Substitutions in a nanobody against an ankyrin repeat protein

The target is an ankyrin repeat domain-containing protein from Alphaproteobacteria.

Target sequence: MATTSSTASPQLPQAFIAAAKAGDTDTIRRMLDSGFTAINHVEPQTGFTALHYAAARNARGVLKLLLATGACDYSLRDRQGRTAARLAVEVADNPAAGRLLYDKLHAQHPQAEPTTGDEQGLRAAPQQRRR

Starting nanobody, numbered sequentially rather than by an antibody scheme: EVQLVESGGGLVQTGDSLRLSCAASGSTYNLVLSAWFRQAPGKQRELVARVSVLGTITYADFAKVRFTISRDTAKQTVYLQMSSLRPEDTAVYYCAVGFDGRDYWGQGTQVTVSS

Folding the sequences together gives this model.
Amino acid sequence: MATTSSTASPQLPQAFIAAAKAGDTDTIRRMLDSGFTAINHVEPQTGFTALHYAAARNARGVLKLLLATGACDYSLRDRQGRTAARLAVEVADNPAAGRLLYDKLHAQHPQAEPTTGDEQGLRAAPQQRRR
Amino acid sequence: EVQLVESGGGLVQTGDSLRLSCAASGSTYNLVLSAWFRQAPGKQRELVARVSVLGTITYADFAKVRFTISRDTAKQTVYLQMSSLRPEDTAVYYCAVGFDGRDYWGQGTQVTVSS
């Protein structure tokens, strides 16, 4: 029996990654609304997901949409062992996004230990609980 | 993997209402693409309603007025509220979810609408 989900359009994970890399919020939204679900697809060459690109490039619109899915795995590391939270701080120089992504990581994985550099990339900020 | 259990189908009369439920189990999930499809005897399976990963709802034309899809993420359950049922709504109704690039389907629940 053939799958008739509205993912029938050829929505390749490579296109999702490319849209995130380009900061193309409209394409990300269209893909998500059309049934794309491979949100955590990993680009083999870099180990980046769309979330890594959104964080590293400070692509606020793409980041907002990815967060809204509730489906991101915040613990994924690129080939250099970096989470998206670390990229937001170290590459994008956006400590607020870094704190947000770090809090999401620990909410999602409360037993996870920080990697080397995670705390150093985040300023000593007041702890806030987000719902 | 994800397992889906549909419930709420049955035999009803024209004009009745019916609420279908689809519970997702097997893993912890926050949000997934969720849909209801139906297949009447001798016809191809067709979309009834879909909720995207962002929560955007799409209805087939025949469902726009009479059916409502909703989702309870705390219970990992998606619903289809069907009202003003007609004999042509008689079909097997299938729950489907999209997760991590894969589609998962329930076994279906029969809805039969008599005059």
């Amino acid at each position: 029996m053939a799958t008739t989900s509205s993912t029938a359009s050829p929505q390749l994970p490579q296109a999702f990654i490319a849209a995130a890399k380009a900061g193309d919020t409209d394409t990300i939204r269209r893909m998500l609304d059309s049934g794309f679900t491979a949100i955590n697809h990993v680009e083999p060459q870099t180990g980046f997901t769309a979330l890594h690109y959104a964080a590293a490039r400070n692509a606020r619109g793409v980041l907002k949409l990815l967060l809204a899915t509730g489906a991101c795995d915040y613990s994924l590391r690129d080939r250099q062992g970096r989470t998206a939270a670390r990229l937001a701080v170290e590459v994008a120089d956006n400590p607020a996004a870094g704190r947000l992504l770090y809090d999401k990581l620990h909410a999602q994985h409360p037993q996870a230990e920080p990697t080397t550099g995670d705390e150093q990339g985040l300023r000593a900020a007041p702890q806030q609980r987000r719902r | 993997e994800v397992q889906l259990v549909e419930s709420g189908g049955g035999l009803v009369q024209t004009g009745d209402s019916l609420r279908l439920s689809c519970a997702a189990s097997g893993s912890t999930y926050n949000l997934v693409l969720s849909a209801w499809f139906r297949q009447a005897p001798g016809k191809q399976r067709e979309l009834v309603a879909r909720v995207s990963v962002l929560g955007t709802i799409t209805y087939a034309d025949f469902a726009k007025v009479r059916f409502t899809i909703s989702r309870d993420t705390a219970k990992q359950t998606v619903y289809l509220q069907m009202s003003s049922l007609r004999p042509e709504d008689t079909a097997v109704y299938y729950c489907a979810v999209g997760f991590d690039g894969r589609d998962y389907w329930g076994q279906g629940t029969q809805v039969t609408v008599s005059s």

Nothing here has been tested at the bench, so every structure and every change in binding is a model's prediction.

Candidate 1. Leu54Asp replaces a CDR2 leucine that rests against the target's Leu32, Ala68 and Thr69. Computed binding goes down sharply, and the starting design remains the current lead. The model cannot place the variant with confidence. A likely reason is that aspartate gives up hydrophobic contact and pushes a charge into a largely nonpolar patch.

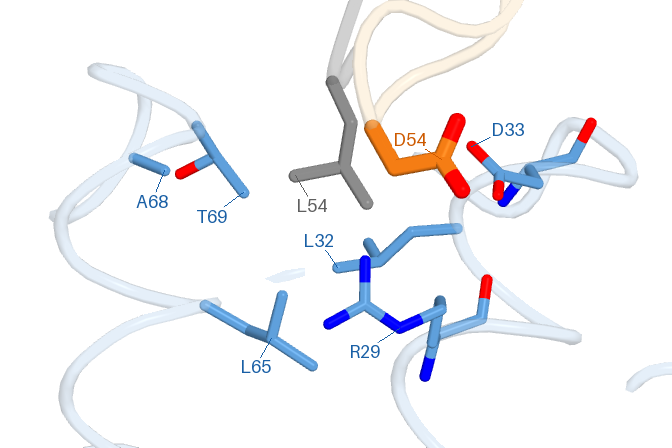
Leu54Asp laid onto the earlier design's pose near target Leu32, Ala68 and Thr69, with the old side chain gray, the new one orange and target residues blue. Throughout, dashed lines are the polar contacts of just the one model drawn; a bond that most other predictions lack is treated as absent in the text.

Candidate 2. Gly98Tyr puts an aromatic ring in CDR3, where the glycine only grazes target Thr37. This is computed to be strongly unfavorable and is dropped. No reliable pose emerges, so the cause is uncertain, but the loop may need glycine's small size or backbone freedom.

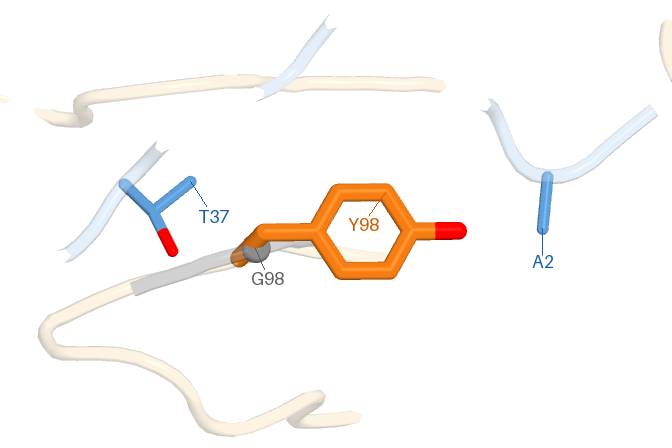
Gly98Tyr, with target Ala2 and Thr37.

Candidate 3. Ile57Thr changes a CDR2 residue that has no lasting contact with the target. Computed binding goes up, making this the current lead. Thr57 does not engage the target either, but the pose shifts. In CDR1, Tyr29 now meets target Gln108 and Asn30 hydrogen-bonds to the backbone of target Thr69 and Gly70, while binder Leu33 leaves target Thr37. The effect looks indirect, perhaps arising from how CDR2 settles with a smaller, more polar side chain.

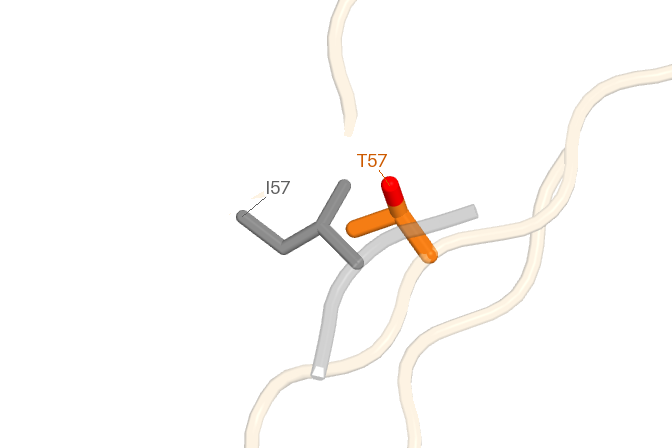
Ile57Thr, with no target residue near enough to draw.

Candidate 4. Tyr29Trp comes together with Ser52Leu. The CDR1 tyrosine lies against target Ala71, Cys72, Asp73 and Gln108 and hydrogen-bonds to Asp73, while the CDR2 serine touches and hydrogen-bonds to target Asp33. The pair is computed to be unfavorable, so neither is kept. Trp29 holds only Ala71 and Gln108, Leu52 meets Asp33 without a hydrogen bond, and binder Thr56 lets go of Asp33 too. Leaving the two aspartates without these hydroxyl partners could explain the decline, though the substitutions' shares cannot be separated.

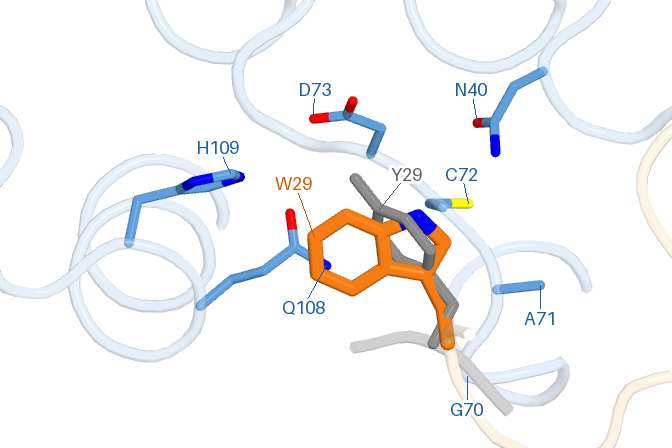
Tyr29Trp, with target Ala71, Cys72, Asp73 and Gln108.

Candidate 5. Phe99Leu and Asp100Asn alter neighbors in CDR3. The phenylalanine brushes target Thr37 and Ala71, and the aspartate makes a main-chain hydrogen bond with the backbone of Thr37. Computed binding goes down, and the current lead stands. Asn100 preserves that bond and adds one to target Asn40, while Leu99 only skims Thr37. In CDR1, however, Asn30 loses contacts with target Thr69 and Gly70, and Val32 comes off Thr37, which may outweigh the local gain.

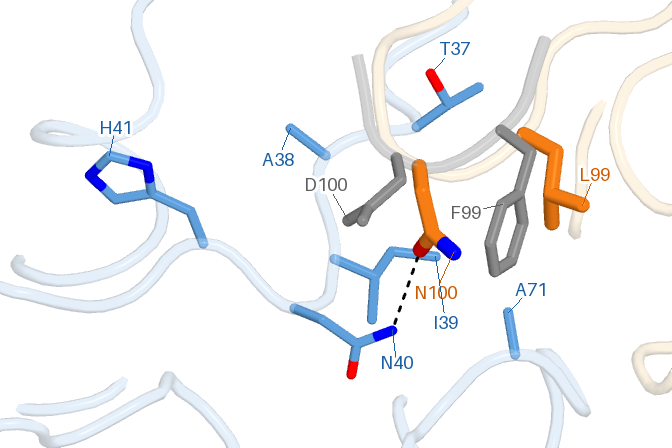
Phe99Leu and Asp100Asn, with target Thr37, Asn40 and Ala71.

Candidate 6. Val32Pro replaces a CDR1 valine that sits on target Thr37 and Ile39. The substitution is computed to be unfavorable and is set aside. Pro32 makes no persistent contact, and binder Asn30 loses its hydrogen bonds to target Thr69 and Gly70, although binder Leu33 regains Thr37. Proline restricts the backbone, and on this background it may hold CDR1 in a less suitable shape.

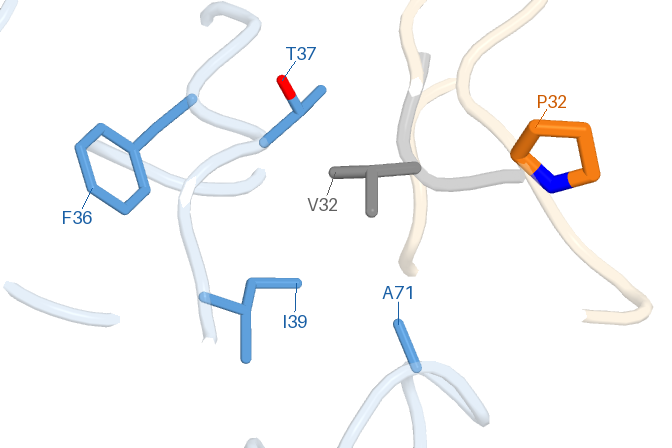
Val32Pro, with target Phe36, Thr37 and Ile39.

Candidate 7. Gly98Asn changes the CDR3 glycine, whose backbone in the current lead hydrogen-bonds to target Thr7. Computed binding goes down a long way, so glycine stays. Asn98 keeps that bond and also touches and hydrogen-bonds to target Thr37. Yet binder Gly101 loses a hydrogen bond to Thr37, binder Ser52 loses its bond to target Asp33, and binder Val32 leaves target Ile39. The added side chain seems to make its contacts by displacing others.

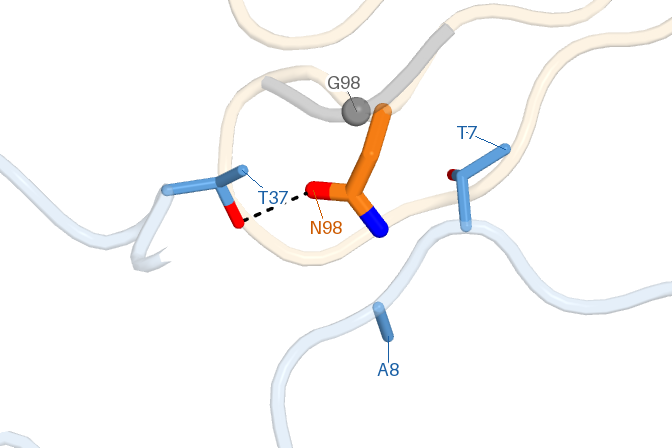
Gly98Asn, with target Thr7, Ala8 and Thr37.

Candidate 8. Val53Ile is paired with Gly101Arg. The CDR2 valine contacts target Thr69, and the CDR3 glycine hydrogen-bonds through its backbone to target Thr37. Together they are computed to be unfavorable, and neither is carried forward. Ile53 keeps Thr69 and reaches target Leu32, while Arg101 lies against target Ala38 and His41 with no bond to Thr37. That lost backbone anchoring is the likelier cost, but neither substitution is tried alone.

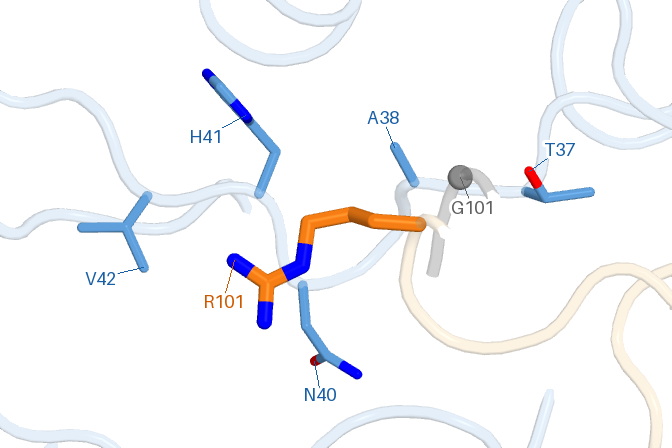
Gly101Arg, with target Thr37, Ala38 and His41.

Candidate 9. Arg50Ala and Gly98Thr replace a CDR2 arginine in light contact with target Asp33, Ser34 and Gly35, and the CDR3 glycine bonded to target Thr7. Computed binding goes down steeply, leaving the current lead in place. There is no trustworthy pose to inspect. The result fits the other replacements of Gly98, though removing the arginine may contribute.

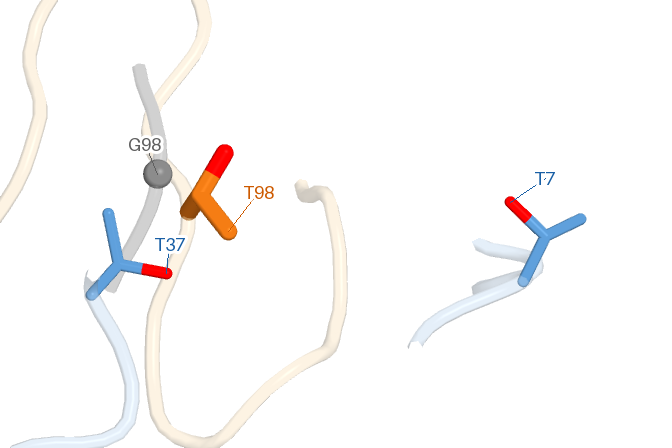
Gly98Thr, with target Thr7 and Thr37.

Candidate 10. Ser34Met changes a binder CDR1 serine that makes no consistent target contact. It is computed to be favorable, and the variant becomes the current lead, carrying Thr57 and Met34. The methionine also stays clear of the target. Binder Arg50 now lies against the target's own Ser34, while binder Phe37 and Trp105 leave target Ser5 and binder Asp103 loses a bond to the backbone of target Ala8. These contacts do not explain the gain, though methionine might support the loop by packing within the nanobody.

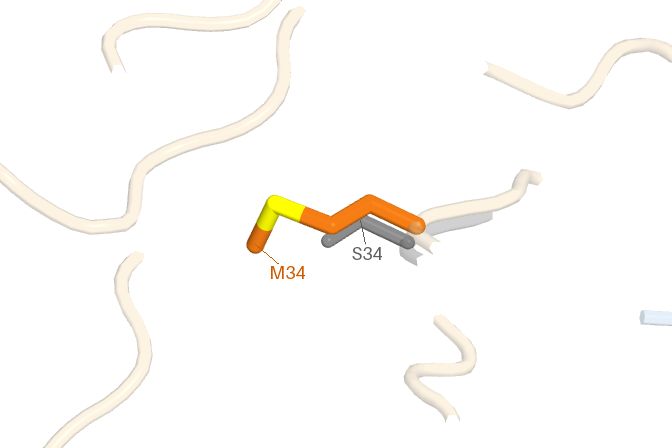
Ser34Met in the binder, with no target residue close enough to show.

Candidate 11. Leu54Asn replaces the CDR2 leucine, now nestled against target Arg29, Leu32 and Leu65. This is computed to be highly unfavorable, and leucine is retained. As with aspartate, the model finds no dependable pose. Asparagine is neutral, so charge alone cannot account for both results, and the patch probably needs a hydrophobic partner.

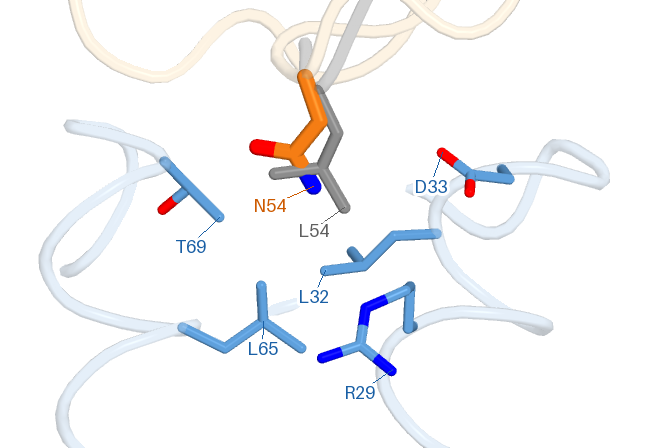
Leu54Asn laid onto the earlier design's pose, with target Arg29, Leu32 and Leu65.

Candidate 12. Val32Pro is tried on the Met34 background, where the CDR1 valine still contacts target Thr37 and Ile39. Computed binding is essentially unchanged, and the current lead holds. This time Pro32 keeps both contacts. Binder Phe37 and Trp105 return to target Ser5, while binder Tyr29, Leu54 and Phe99 lose target Cys72, Arg29 and Ala71, respectively. Whether proline fits appears to depend on the residues around it.

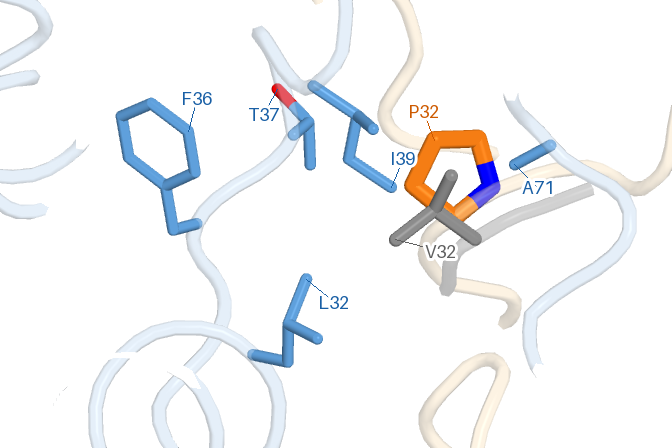
Val32Pro, with target Thr37, Ile39 and Ala71.

Candidate 13. Phe99Leu and Asp100Asn also return on this background. Here the CDR3 phenylalanine rests on target Ala71, and the aspartate hydrogen-bonds to the backbones of target Thr37 and Asn40. The pair is computed to be about neutral and is not adopted. Leu99 gives up Ala71, while Asn100 keeps the Thr37 bond and both touches and bonds to Asn40. Binder Phe37 and Arg50 pick up target Thr7, so gains and losses may roughly cancel.

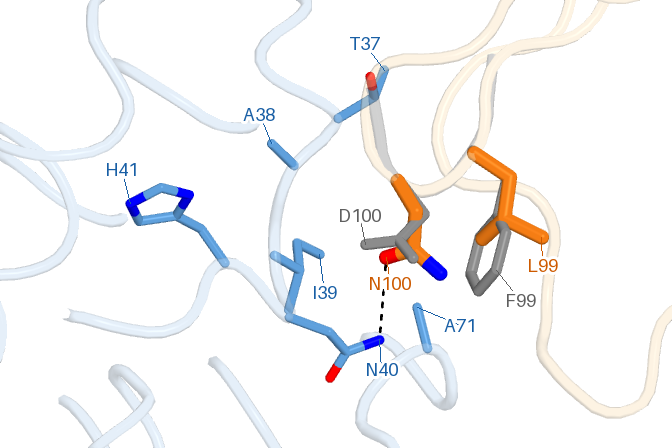
Phe99Leu and Asp100Asn, with target Thr37, Ile39, Asn40 and Ala71.

Candidate 14. Tyr29Ile is combined with Gly98Asp. The CDR1 tyrosine spans target Ala71, Cys72, Asp73 and Gln108, with a hydrogen bond to Asp73, and the CDR3 glycine sits lightly against target Met1 and Thr37. Computed binding goes down markedly, and both are discarded. Ile29 loses Cys72 and the hydrogen bond. Asp98 bonds to Thr37, but the binder's Arg50, Ser52 and Leu54 each lose a contact. The weakening of CDR2 echoes Gly98Asn and suggests position 98 is involved, without clearing the isoleucine.

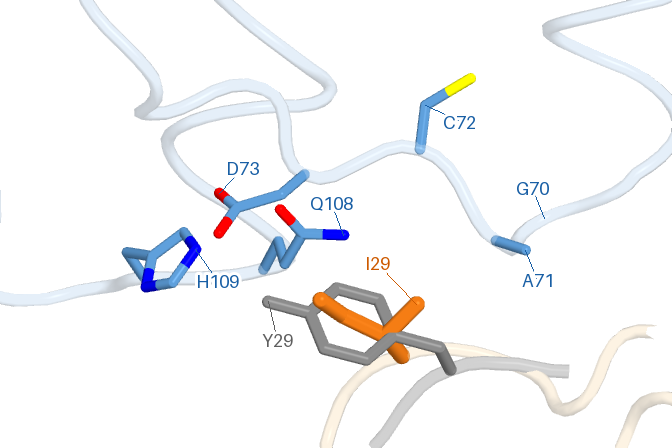
Tyr29Ile, with target Ala71, Cys72, Asp73 and Gln108.

Candidate 15. Leu33Thr and Asp100Glu change a CDR1 leucine lying on target Met1, Gly35 and Thr37, and the CDR3 aspartate bonded to target Thr37 and Asn40. The combination is computed to be very unfavorable and goes no further. Glu100 still bonds to both residues, but Thr33 only brushes Gly35 and Thr37. Binder Arg50 also comes off target Ser34, and binder Leu54 off target Leu65. Losing the leucine's nonpolar bulk is a plausible cause, though it is not isolated.

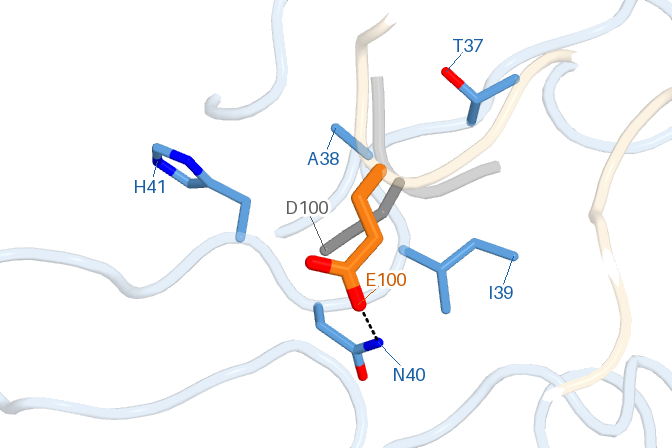
Asp100Glu, with target Thr37, Asn40 and His41.

Candidate 16. Val32Ala and Gly98Val shrink the CDR1 valine on target Thr37 and Ile39 and enlarge the CDR3 glycine beside target Met1 and Thr37. Computed binding goes down substantially, so the current lead stays. Ala32 no longer reaches Ile39, Val98 presses on Thr37, and binder Tyr29 loses target Cys72 and its bond to target Asp73. Either substitution could be responsible, but a nonpolar side chain at 98 fares no better in this pairing than the polar ones did.

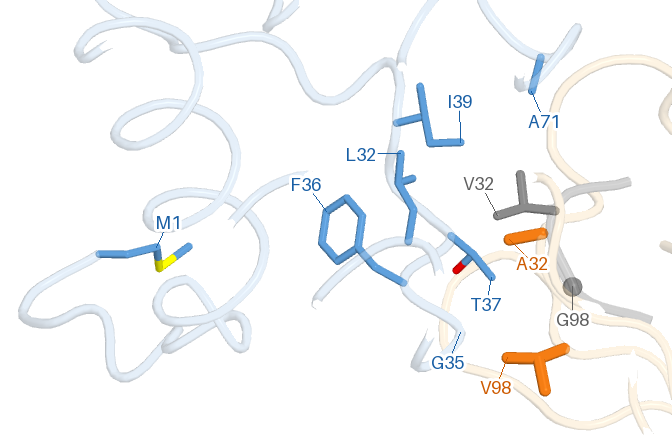
Val32Ala and Gly98Val, with target Met1, Thr37 and Ile39.

Candidate 17. Tyr29Val alone replaces the CDR1 tyrosine that covers target Ala71, Cys72, Asp73 and Gln108 and bonds to Asp73. It is computed to be unfavorable, and the current lead is unchanged. Val29 touches only Ala71 and Gln108, and binder Phe99 slips off Ala71. With the rest of the loop as it is, valine probably cannot make up for the tyrosine's reach and hydroxyl.

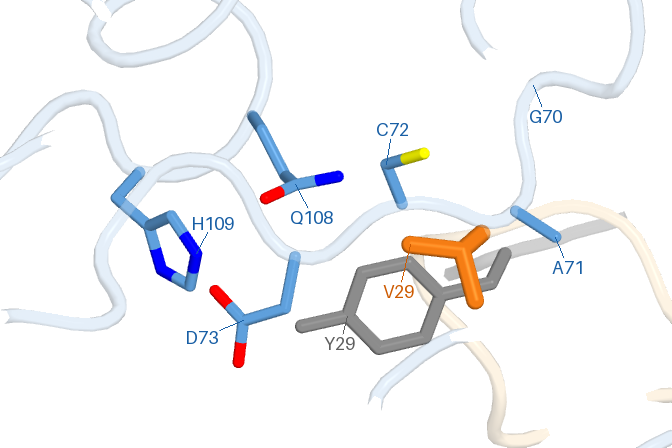
Tyr29Val, with target Ala71, Cys72, Asp73 and Gln108.

Candidate 18. Tyr29Val and Val32Pro are made together in CDR1, replacing the tyrosine on target Ala71, Cys72, Asp73 and Gln108 and the valine on target Thr37 and Ile39. Computed binding goes up, and this becomes the current lead. The pose shifts, with Val29 on Ala71 and Asp73 and Pro32 on Thr37 and Ile39. Binder Leu33 and Phe37 gain target Thr7, and binder Asp103 gains target Ser6. In exchange, binder Ser52 loses its bond to target Asp33, and binder Arg50 and Phe99 give up some packing. Neither substitution helps alone on this background, so the benefit belongs to the pair. A smaller residue at 29 may let the stiffened loop settle where the binder better meets the target's N-terminal segment.

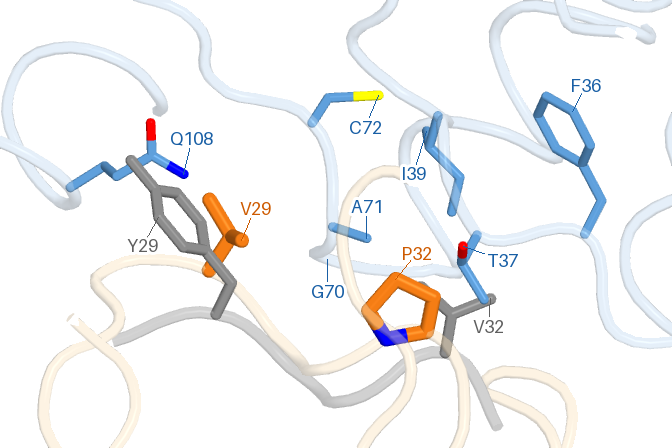
Tyr29Val and Val32Pro, with target Thr37, Ile39, Ala71 and Gln108.

Candidate 18 is the best design overall, carrying Tyr29Val, Val32Pro, Ser34Met and Ile57Thr. Its computed binding is far above that of the starting nanobody, and the model is confident in its interface.

Final sequence: EVQLVESGGGLVQTGDSLRLSCAASGSTVNLPLMAWFRQAPGKQRELVARVSVLGTTTYADFAKVRFTISRDTAKQTVYLQMSSLRPEDTAVYYCAVGFDGRDYWGQGTQVTVSS

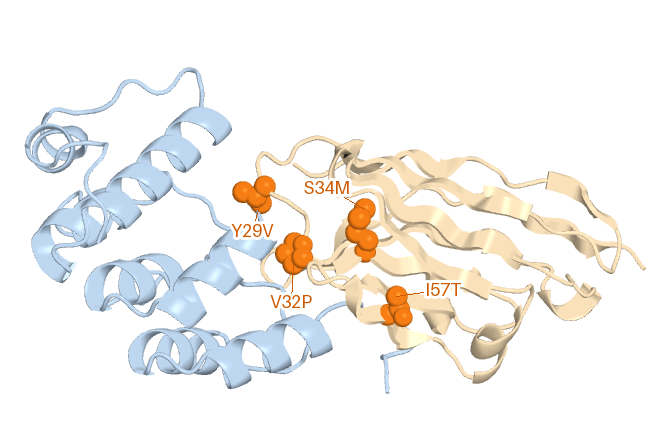
The whole final complex, with the target pale blue, the binder pale orange and the side chains that differ from the start as orange spheres.

The predictions favor a hydrophobic side chain at binder position 54, with leucine against the target's helical Arg29, Leu32 and Leu65. Nearby, binder Val53 rests on target Thr69, binder Thr56 offers a hydroxyl to target Asp33, and binder Arg50 bonds to the backbone of target Ser34. Around the target's Thr37 loop, they favor nonpolar cover from binder Pro32 and Leu33 and backbone hydrogen bonds from binder Asp100 and Gly101. Binder Asn30 secures the backbone of target Thr69 and Gly70, while binder Phe37 and Asp103 supply aromatic packing and hydrogen bonds, respectively, to the target's N-terminal segment.

At binder position 29, the predictions favor tyrosine alongside Val32, or better still valine alongside Pro32. They also favor Met34 and Thr57, though neither binder residue makes steady target contact. The clearest things to avoid are polar residues at 54 and any replacement of Gly98, since every variant carrying one has much lower computed binding, even when the new side chain adds a contact. Shrinking Leu33 or replacing Gly101 also looks risky, though that evidence comes only from paired substitutions.